The target, an adenylyltransferase/cytidyltransferase family protein, had this sequence: MKLVYSYYVLDIVHRGHLLMMKNAKEIAGKDGKLIVGILTDEAVMEKKTKPTVSFEERIELAGAIKYVDVAVAQETYSPLPNVMKIRPDILMESTSHDEKEIEKAREYMESINGKVIVLPYFPSQSSSEIKNRITETVNSKTKERQN

Our starting design, a helical minibinder of 88 residues, had this one: MSRLDQMLETIEELKGLMEQIKDSKDGALKVLYQLLNQYKYMLMYMIYEGDNNNLLDSDNEVFIKKFKSLMRGASELIDFTKEAIAEQ

A model of the two together, with the target as the first chain:
């Protein structure tokens, strides 16, 4: 049974949040559990402006999402205090988060034999022409190496 | 090994893992397929932009930082995926 931790502000809920939670639950596996940390107003305000939706509403909404097994408060911007209490098998991170914070999380998770999966930031959809040029460049570089 | 060589080899490894799991019905492996594909595209994009701006071999600190971050994330995903396949 795998325990997955992911964390969010969850200010204005949208389909992207649901997809991230669904994917995290799938990563946890058949008998796995997803714990979701919801940042308190104070946690958010360490780095950002106060959320529009109250913490009480945000955590209540999180607990109602079918992919979430447990919703807990995250009282600091950093996930580490919660991760140290929960000791998850897998921490879900994002490339949108500060790299220094991700590295701190990696160091701790390694110390407890846990894993980190960093969700990639996906740039805006590019046109088919730009995608073709990307592929052509990579193919050209591959060919140059082989010669 | 150059940064370009490392990225090209990583792209090939991502493609190989994707081929191994492309027809899986397992929920976790289906998610991992999508993540592997996203990392593959991001590496291809980095090669494209790096080449266009003459950054592939440069001492540019911003490019090097992005390269190291992307390679680290790809390596972690690759290792996790290999373990998940072995558990099947």
């Amino acid at each position: 049974m795998k325990l997955v931790y992911s964390y969010y502000v969850l200010d204005i809920v949208h389909r992207g949040h649901l997809l991230m939670m669904k994917n995290a639950k799938e990563i946890a596996g058949k008998d796995g559990k997803l714990i979701v940390g919801i940042l308190t107003d104070e946690a958010v305000m360490e780095k950002k402006t106060k959320p529009t939706v109250s913490f009480e509403e945000r955590i209540e909404l999180a607990g109602a999402i079918k992919y979430v097994d447990v919703a807990v408060a995250q009282e600091t911007y950093s996930p580490l205090p919660n991760v140290m209490k929960i000791r998850p098998d897998i921490l879900m991170e994002s490339t949108s988060h500060d790299e220094k914070e991700i590295e701190k999380a990696r160091e701790y998770m390694e110390s407890i034999n846990g894993k980190v999966i960093v969700l990639p930031y996906f740039p805006s959809q590019s046109s088919s022409e730009i995608k073709n040029r990307i592929t052509e460049t990579v193919n050209s570089k591959t060919k140059e190496r082989q010669n | 090994m150059s940064r370009l060589d490392q990225m090209l080899e990583t792209i090939e490894e991502l493609k190989g893992l994707m081929e191994q799991i492309k027809d899986s019905k397992d929920g976790a492996l289906k998610v991992l397929y999508q993540l592997l594909n996203q990392y593959k595209y991001m590496l291809m994009y980095m090669i494209y932009e790096g080449d266009n701006n003459n950054l592939l071999d440069s001492d540019n600190e911003v490019f090097i930082k992005k390269f190291k971050s992307l390679m680290r994330g790809a390596s972690e995903l690759i290792d996790f995926t290999k373990e998940a396949i072995a558990e099947q």

Let's walk across the site. In the middle, the binder's second helix lay against the target's Ile27, a strand and loop running from Ile117 to Phe122, and a helix bearing Ile134 and Val138. On the flanks, the first helix met the target's Lys141 and Arg145, while the third reached its Glu99, Arg106 and Lys115. Every structure and outcome here came from a model's prediction, with no experiment behind it.

## Candidate 1: Leu56 to Met

We begin in a binder loop, where Leu56, which only grazed the target's Lys141, became Met. Once this substitution was made, the predicted interaction stayed about as it was. The methionine found no lasting contact, so the position probably contributed little. The starting design remained the parent sequence, our name for the best design so far.

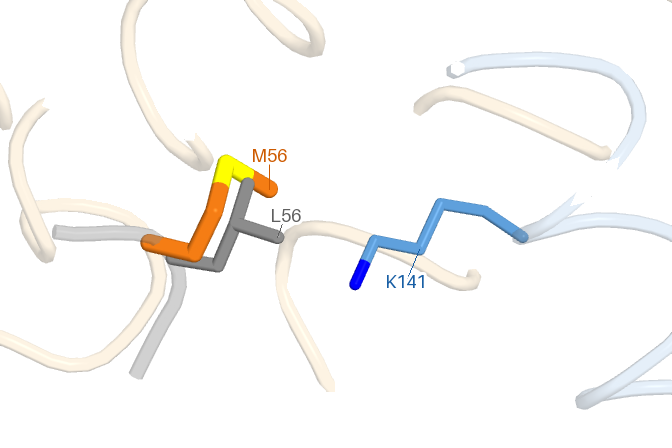
Leu56 to Met, with the old side chain in gray, the new one in orange and the target's Lys141 in blue. Each close-up shows one of several predicted models, with close polar atoms joined by dashes; a bond that most other predictions lack is treated as absent in the text.

## Candidate 2: Ala28 to Leu, Ser69 to Asp

The binder's Ala28 brushed the target's Glu26 and Ile27, and Ser69 hydrogen-bonded to the target's Glu99. Judged against the parent sequence, this pair diminished predicted binding. The binder could not be placed reliably, leaving no new contacts to inspect. Aspartate may have repelled Glu99, or leucine may have crowded its neighbors; we can't separate the two.

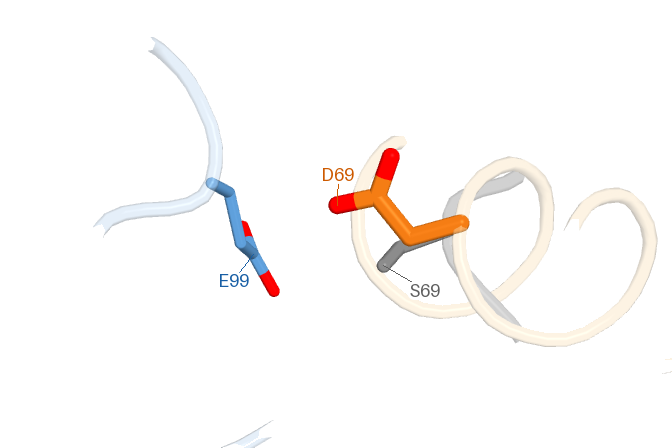
Ser69 to Asp, beside the target's Glu99.

## Candidate 3: Val31 to His

The binder's Val31 nestled against the target's Asn23, Glu26 and Ile27. Histidine here was predicted to be highly unfavorable for binding. No trustworthy arrangement of the complex emerged, but a plausible reading is that a larger, polar ring fitted poorly where a compact hydrophobic group had sat.

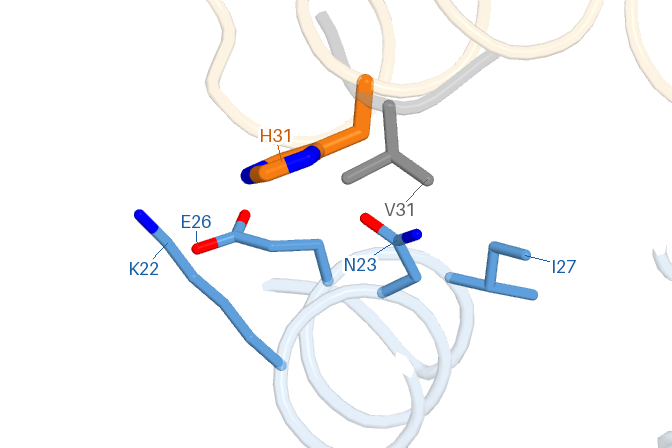
Val31 to His, with the target's Lys22, Asn23, Glu26 and Ile27.

## Candidate 4: Glu9 to Gln, Phe80 to Glu

The binder's Glu9 formed a salt bridge with the target's Arg145, while Phe80 covered the target's Ile27, Ile90, Lys115 and Ile117. This variant's modelled grip loosened, and its position on the target was uncertain. Putting a charge among isoleucines was probably costly, although neutralizing Glu9 could also have contributed.

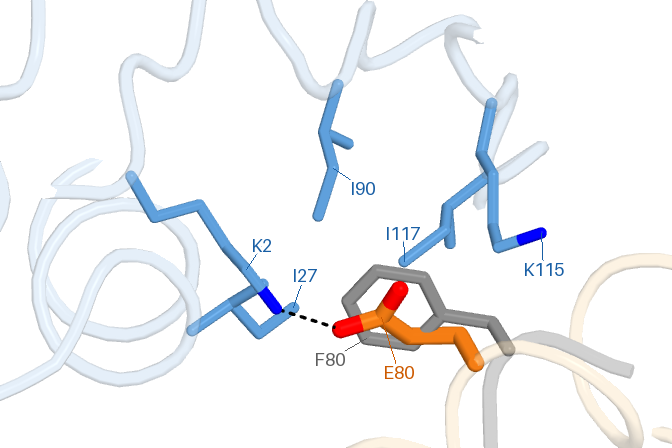
Phe80 to Glu, among the target's Ile27, Ile90, Lys115 and Ile117.

## Candidate 5: Tyr41 to Trp

On the binder's second helix, Tyr41 rested against the target's Phe122 and Ile134 and hydrogen-bonded to its Ser126. Carrying tryptophan, the binder was expected to attach more firmly. The new ring kept both hydrophobic partners and reached the target's Lys131, so broader packing apparently outweighed the lost hydrogen bond. Trp41 entered the parent sequence.

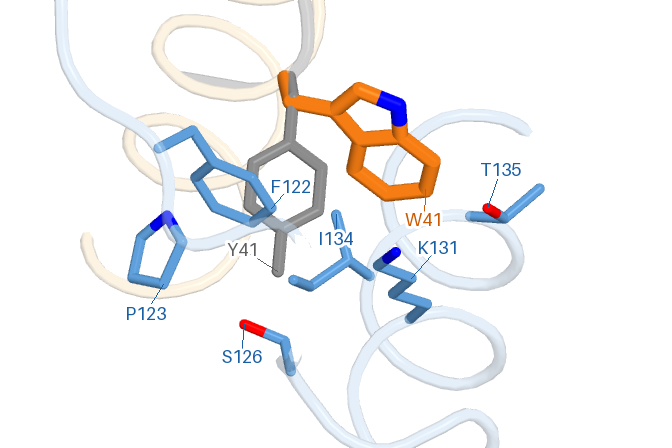
Tyr41 to Trp, with the target's Phe122, Ser126, Lys131 and Ile134.

## Candidate 6: Met44 to Val

One turn along, the binder's Met44 lay across the target's Ile134, Thr135 and Val138. Once it became valine, the predicted interaction was severely undermined. Valine no longer reached Thr135, and other contacts disappeared too, including that between the binder's Trp41 and the target's Ile134. A short, branched side chain may have changed how the whole helix sat.

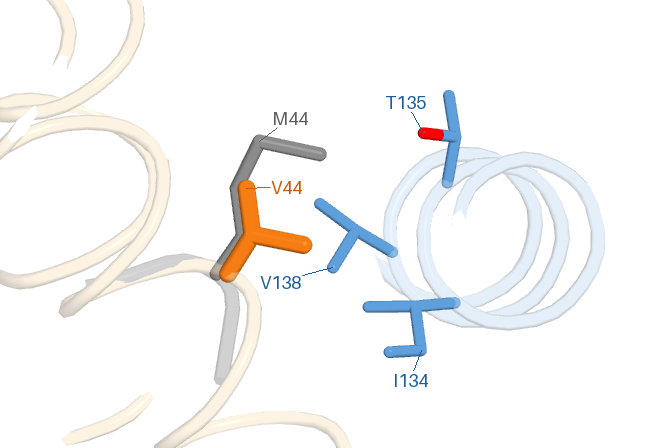
Met44 to Val, facing the target's Ile134, Thr135 and Val138.

## Candidate 7: Leu35 to Tyr

The binder's Leu35 touched Leu119 and Pro120 in the target's loop. Compared with the parent sequence, tyrosine improved computed binding. It held those contacts and extended to the target's Ile117, while the binder's Gln38 gained a hydrogen bond to the target backbone at Phe122. The ring likely covered this hydrophobic stretch more fully. Tyr35 was carried forward alongside Trp41.

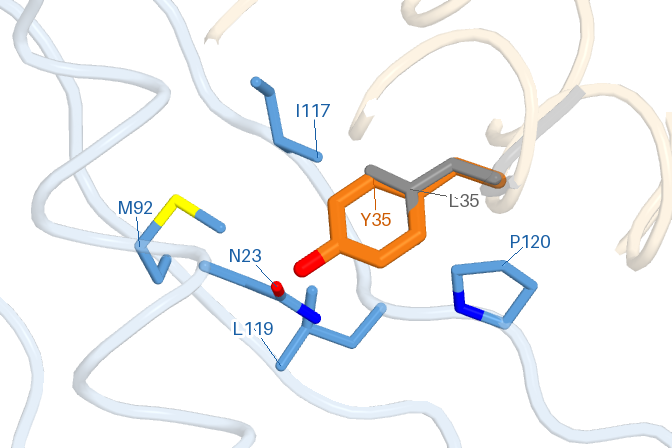
Leu35 to Tyr, against the target's Ile117, Leu119 and Pro120.

## Candidate 8: Met42 to Tyr, Glu76 to Arg

The binder's Met42 spanned the target's Pro120, Tyr121 and Phe122, and Glu76 made a salt bridge with the target's Arg106. Together, these substitutions were strongly unfavorable for predicted binding.

Tyr42 retained only Pro120. Arg76 paired with the target's Glu110 but brought positive charge beside Arg106, and the binder's Arg72 lost its bridge to Glu110. Poorer loop packing and charge repulsion could each have done harm.

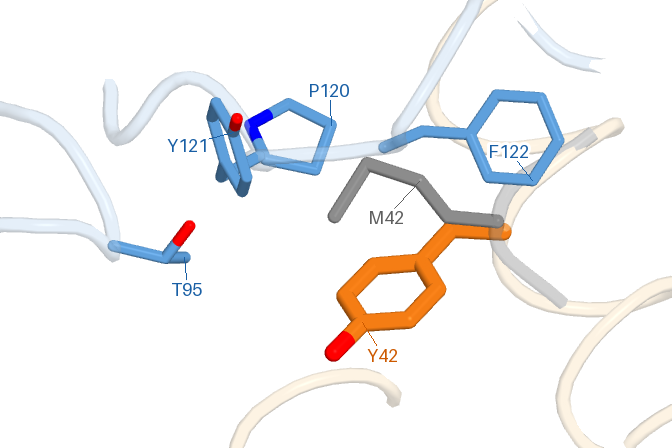
Met42 to Tyr, near the target's Pro120, Tyr121 and Phe122.

## Candidate 9: Leu8 to Arg

Over on the binder's first helix, Leu8 leaned on the target's Lys141 and Arg145. The arginine variant's predicted grip neither tightened nor loosened appreciably. Arg8 instead contacted the target's Thr142 and hydrogen-bonded to it, apparently an even trade. The parent sequence kept its leucine.

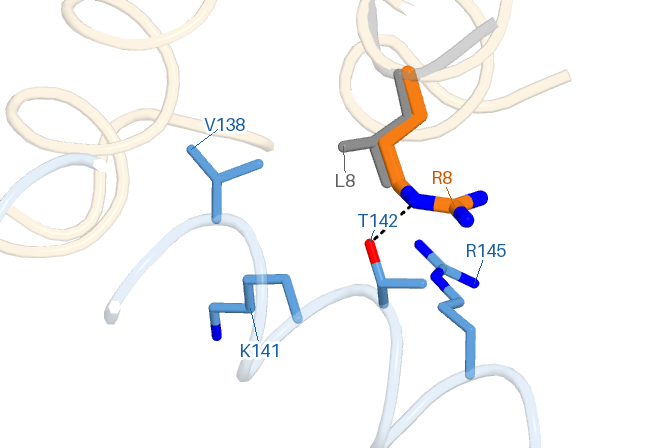
Leu8 to Arg, with the target's Lys141, Thr142 and Arg145.

## Candidate 10: Phe80 to His

Recall that the binder's Phe80 sat among the target's Ile27, Ile90, Lys115 and Ile117. With histidine there, the binder was predicted to attach about as firmly. The smaller ring still met Ile90 and Ile117, suggesting that a flat, largely uncharged side chain was enough for this patch. Phe80 stayed.

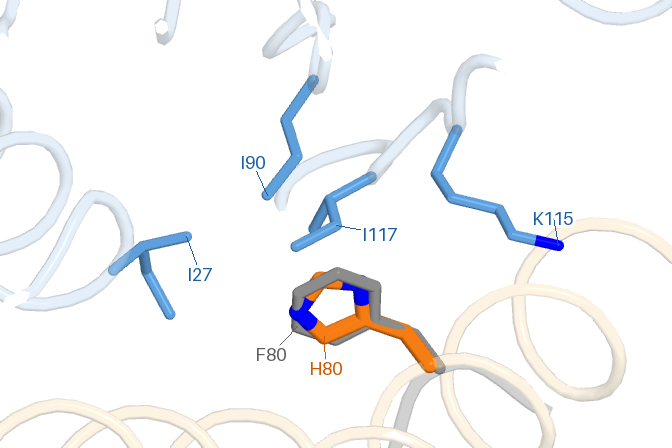
Phe80 to His, among the target's Ile27, Ile90, Lys115 and Ile117.

## Candidate 11: Tyr35 to Phe, Gln38 to Asp

The binder's Tyr35 covered the target's Ile117, Leu119 and Pro120, while Gln38 lay against the target's Pro120 and Phe122, bonding to the latter's backbone. With both substitutions made, the modelled interaction was essentially preserved.

Phe35 left Pro120 but added the target's Asn23, Ile27 and Met92, whereas Asp38 hardly reached the loop. A gain may have offset a loss, or neither change mattered much. Neither was kept.

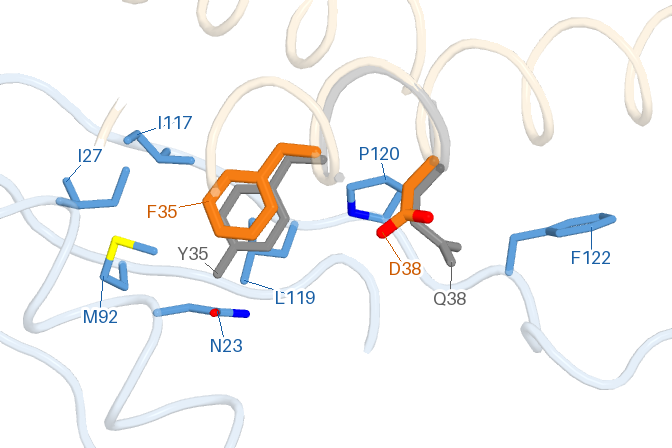
Tyr35 to Phe and Gln38 to Asp, with the target's Ile27, Met92, Ile117, Leu119, Pro120 and Phe122.

## Candidate 12: Met1 to Pro

At the binder's very beginning, Met1 had no persistent partner on the target. Relative to the parent sequence, proline brought no real change in predicted binding. It stayed clear of the target too, which presumably explains the result, and it was not adopted.

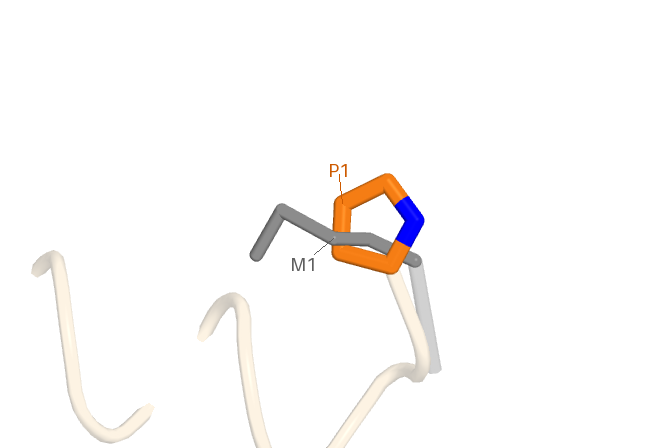
Met1 to Pro, with no target residue near enough to be drawn.

## Candidate 13: Met42 to Leu

Now back to the binder's Met42, stretched along the target's Pro120, Tyr121 and Phe122. Leucine was roughly neutral for computed binding. It reached the same loop residues, so a medium-sized aliphatic side chain seemed sufficient, with or without sulfur. The parent sequence was unchanged.

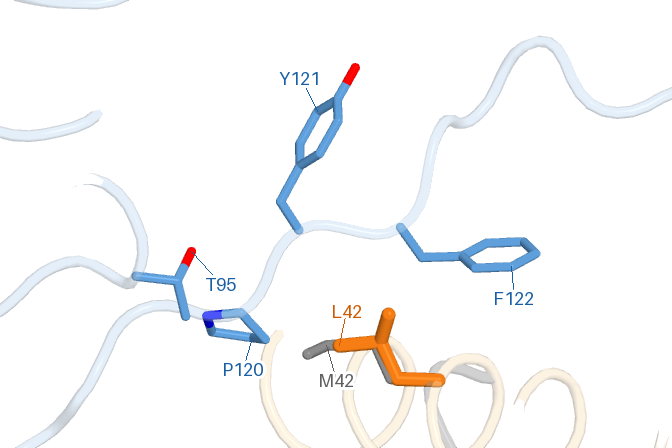
Met42 to Leu, near the target's Pro120, Tyr121 and Phe122.

## Candidate 14: Trp41 to Leu, Tyr45 to Val

Both of these binder rings contacted the target's Phe122 and Ile134, and Trp41 also met its Lys131. The double variant's predicted hold loosened. Leu41 kept only Phe122, Val45 merely skimmed Ile134, and the binder's Gln38 lost its hydrogen bond to the target backbone. The smaller side chains probably left this region underfilled, though we can't apportion the loss.

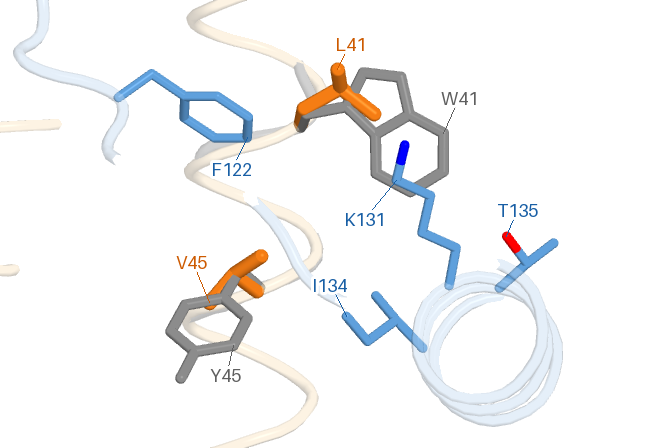
Trp41 to Leu and Tyr45 to Val, with the target's Phe122, Lys131 and Ile134.

## Candidate 15: Met44 to Ile, Tyr48 to Leu

These binder residues shared a target helix, Met44 touching its Ile134, Thr135 and Val138, and Tyr48 its Arg133, Ile134 and Thr137. Carrying both substitutions, the binder was expected to attach less firmly.

Neither replacement maintained contact, and the binder's Tyr45 lost its packing as well. Isoleucine, like valine, branches close to the backbone and may have suited position 44 poorly, but Leu48 could share the blame.

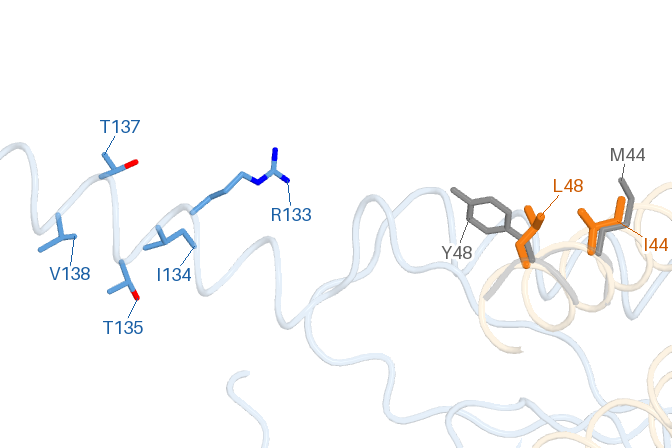
Met44 to Ile and Tyr48 to Leu, along the target's Arg133, Ile134, Thr135, Thr137 and Val138.

## Candidate 16: Tyr48 to Glu, Ser69 to Ala

Again the binder's Tyr48 began against the target's Arg133, Ile134 and Thr137, with Ser69 bonded to the target's Glu99. After both substitutions, the predicted interaction remained much like that of the parent sequence.

Glu48 kept the tyrosine's partners and added a salt bridge to Arg133, while Ala69 gave up the hydrogen bond. The new charge pair may have balanced small losses. This candidate was not carried forward.

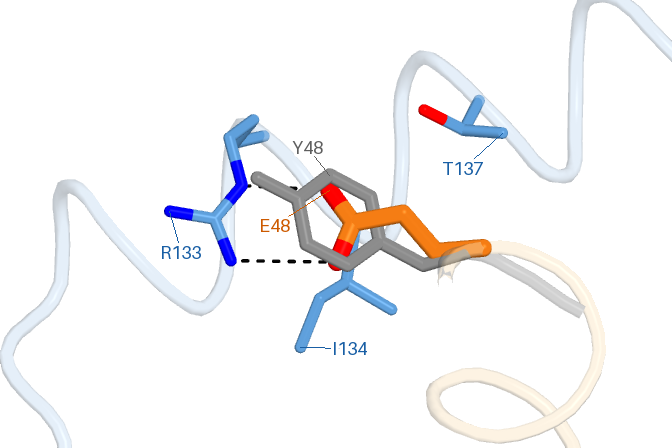
Tyr48 to Glu, beside the target's Arg133, Ile134 and Thr137.

## Candidate 17: Tyr35 to Val

The binder's Tyr35, you'll remember, lay over the target's Ile117, Leu119 and Pro120. Judged against the parent sequence, valine sharply diminished predicted binding. It reached only Leu119, and the target's Phe122 lost both its hydrogen bond with the binder's Gln38 and its contact with the binder's Tyr45. Taken with leucine, tyrosine and phenylalanine, this suggested that position 35 rewarded reach and a broad surface.

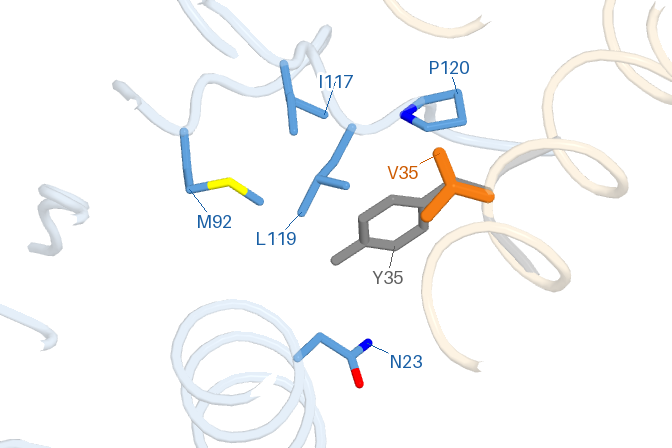
Tyr35 to Val, with the target's Ile117, Leu119 and Pro120.

## Candidate 18: Glu9 to Asp, Gly73 to Asn

In this parent sequence, the binder's Glu9 made only glancing contact with the target's Arg145, as did Gly73 with the target's Arg106. The variant's modelled grip tightened, and both substitutions were kept.

Asp9 formed a salt bridge with Arg145, which also gained a hydrogen bond to the binder's backbone at Asp5. Asn73 hydrogen-bonded to Arg106 and rested against the target's Val118. These gains apparently outweighed losses such as the bond from the binder's Ser69 to the target's Glu99, but neither substitution can take sole credit.

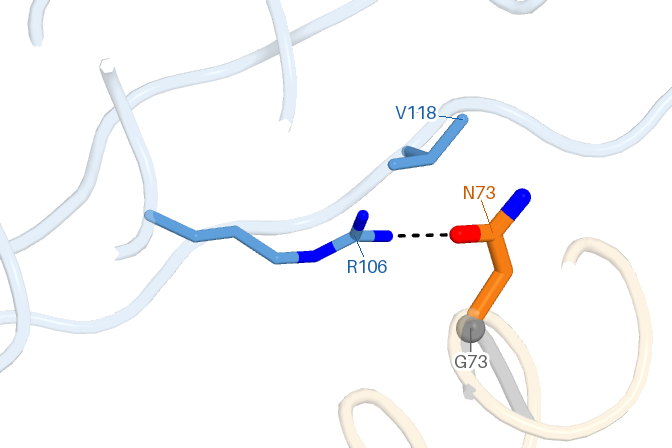
Gly73 to Asn, with the target's Arg106 and Val118.

## What the predictions favored

That candidate was the best overall, combining Glu9 to Asp, Leu35 to Tyr, Tyr41 to Trp and Gly73 to Asn. Its interface was modelled with confidence, and its predicted binding was far better than the starting design's.

Here is its sequence: MSRLDQMLDTIEELKGLMEQIKDSKDGALKVLYQYLNQYKWMLMYMIYEGDNNNLLDSDNEVFIKKFKSLMRNASELIDFTKEAIAEQ

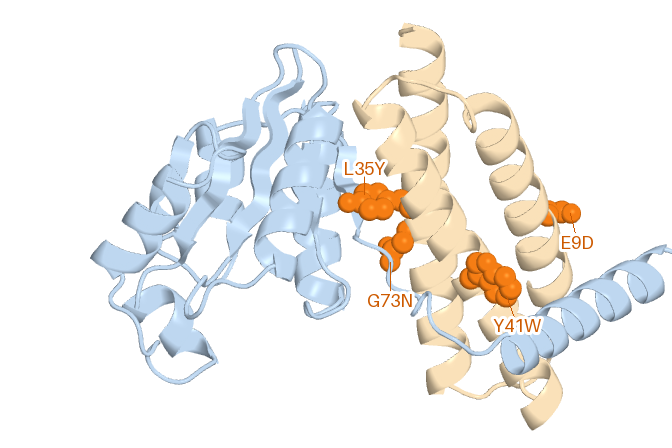
The whole final complex, with the target in pale blue, the binder in pale orange and side chains that differ from the start as orange spheres.

So what did this target want? The predictions favored broad hydrophobic coverage from the binder's second helix: an aromatic ring at 35, tryptophan at 41 with Tyr45 nearby, compact valine at 31 and long, flexible methionine at 44. Position 42 accepted methionine or leucine, and position 80, on the third helix, phenylalanine or histidine.

Around that core, they favored polar partners for the target's basic residues, with the binder's Asp5 and Asp9 facing Arg145, and its Asn73 and Glu76 facing Arg106. Binder positions 1, 8 and 56 tolerated the changes tried, as did 48 and 69 when given glutamate and alanine together.

The clearest things to avoid were valine at 35 or 44 and histidine at 31. Less certainly, because the substitutions came in pairs, the predictions also argued against shrinking the rings at 41 and 45, putting tyrosine at 42, burying an acid at 80, or setting like charges opposite the target's Glu99 and Arg106.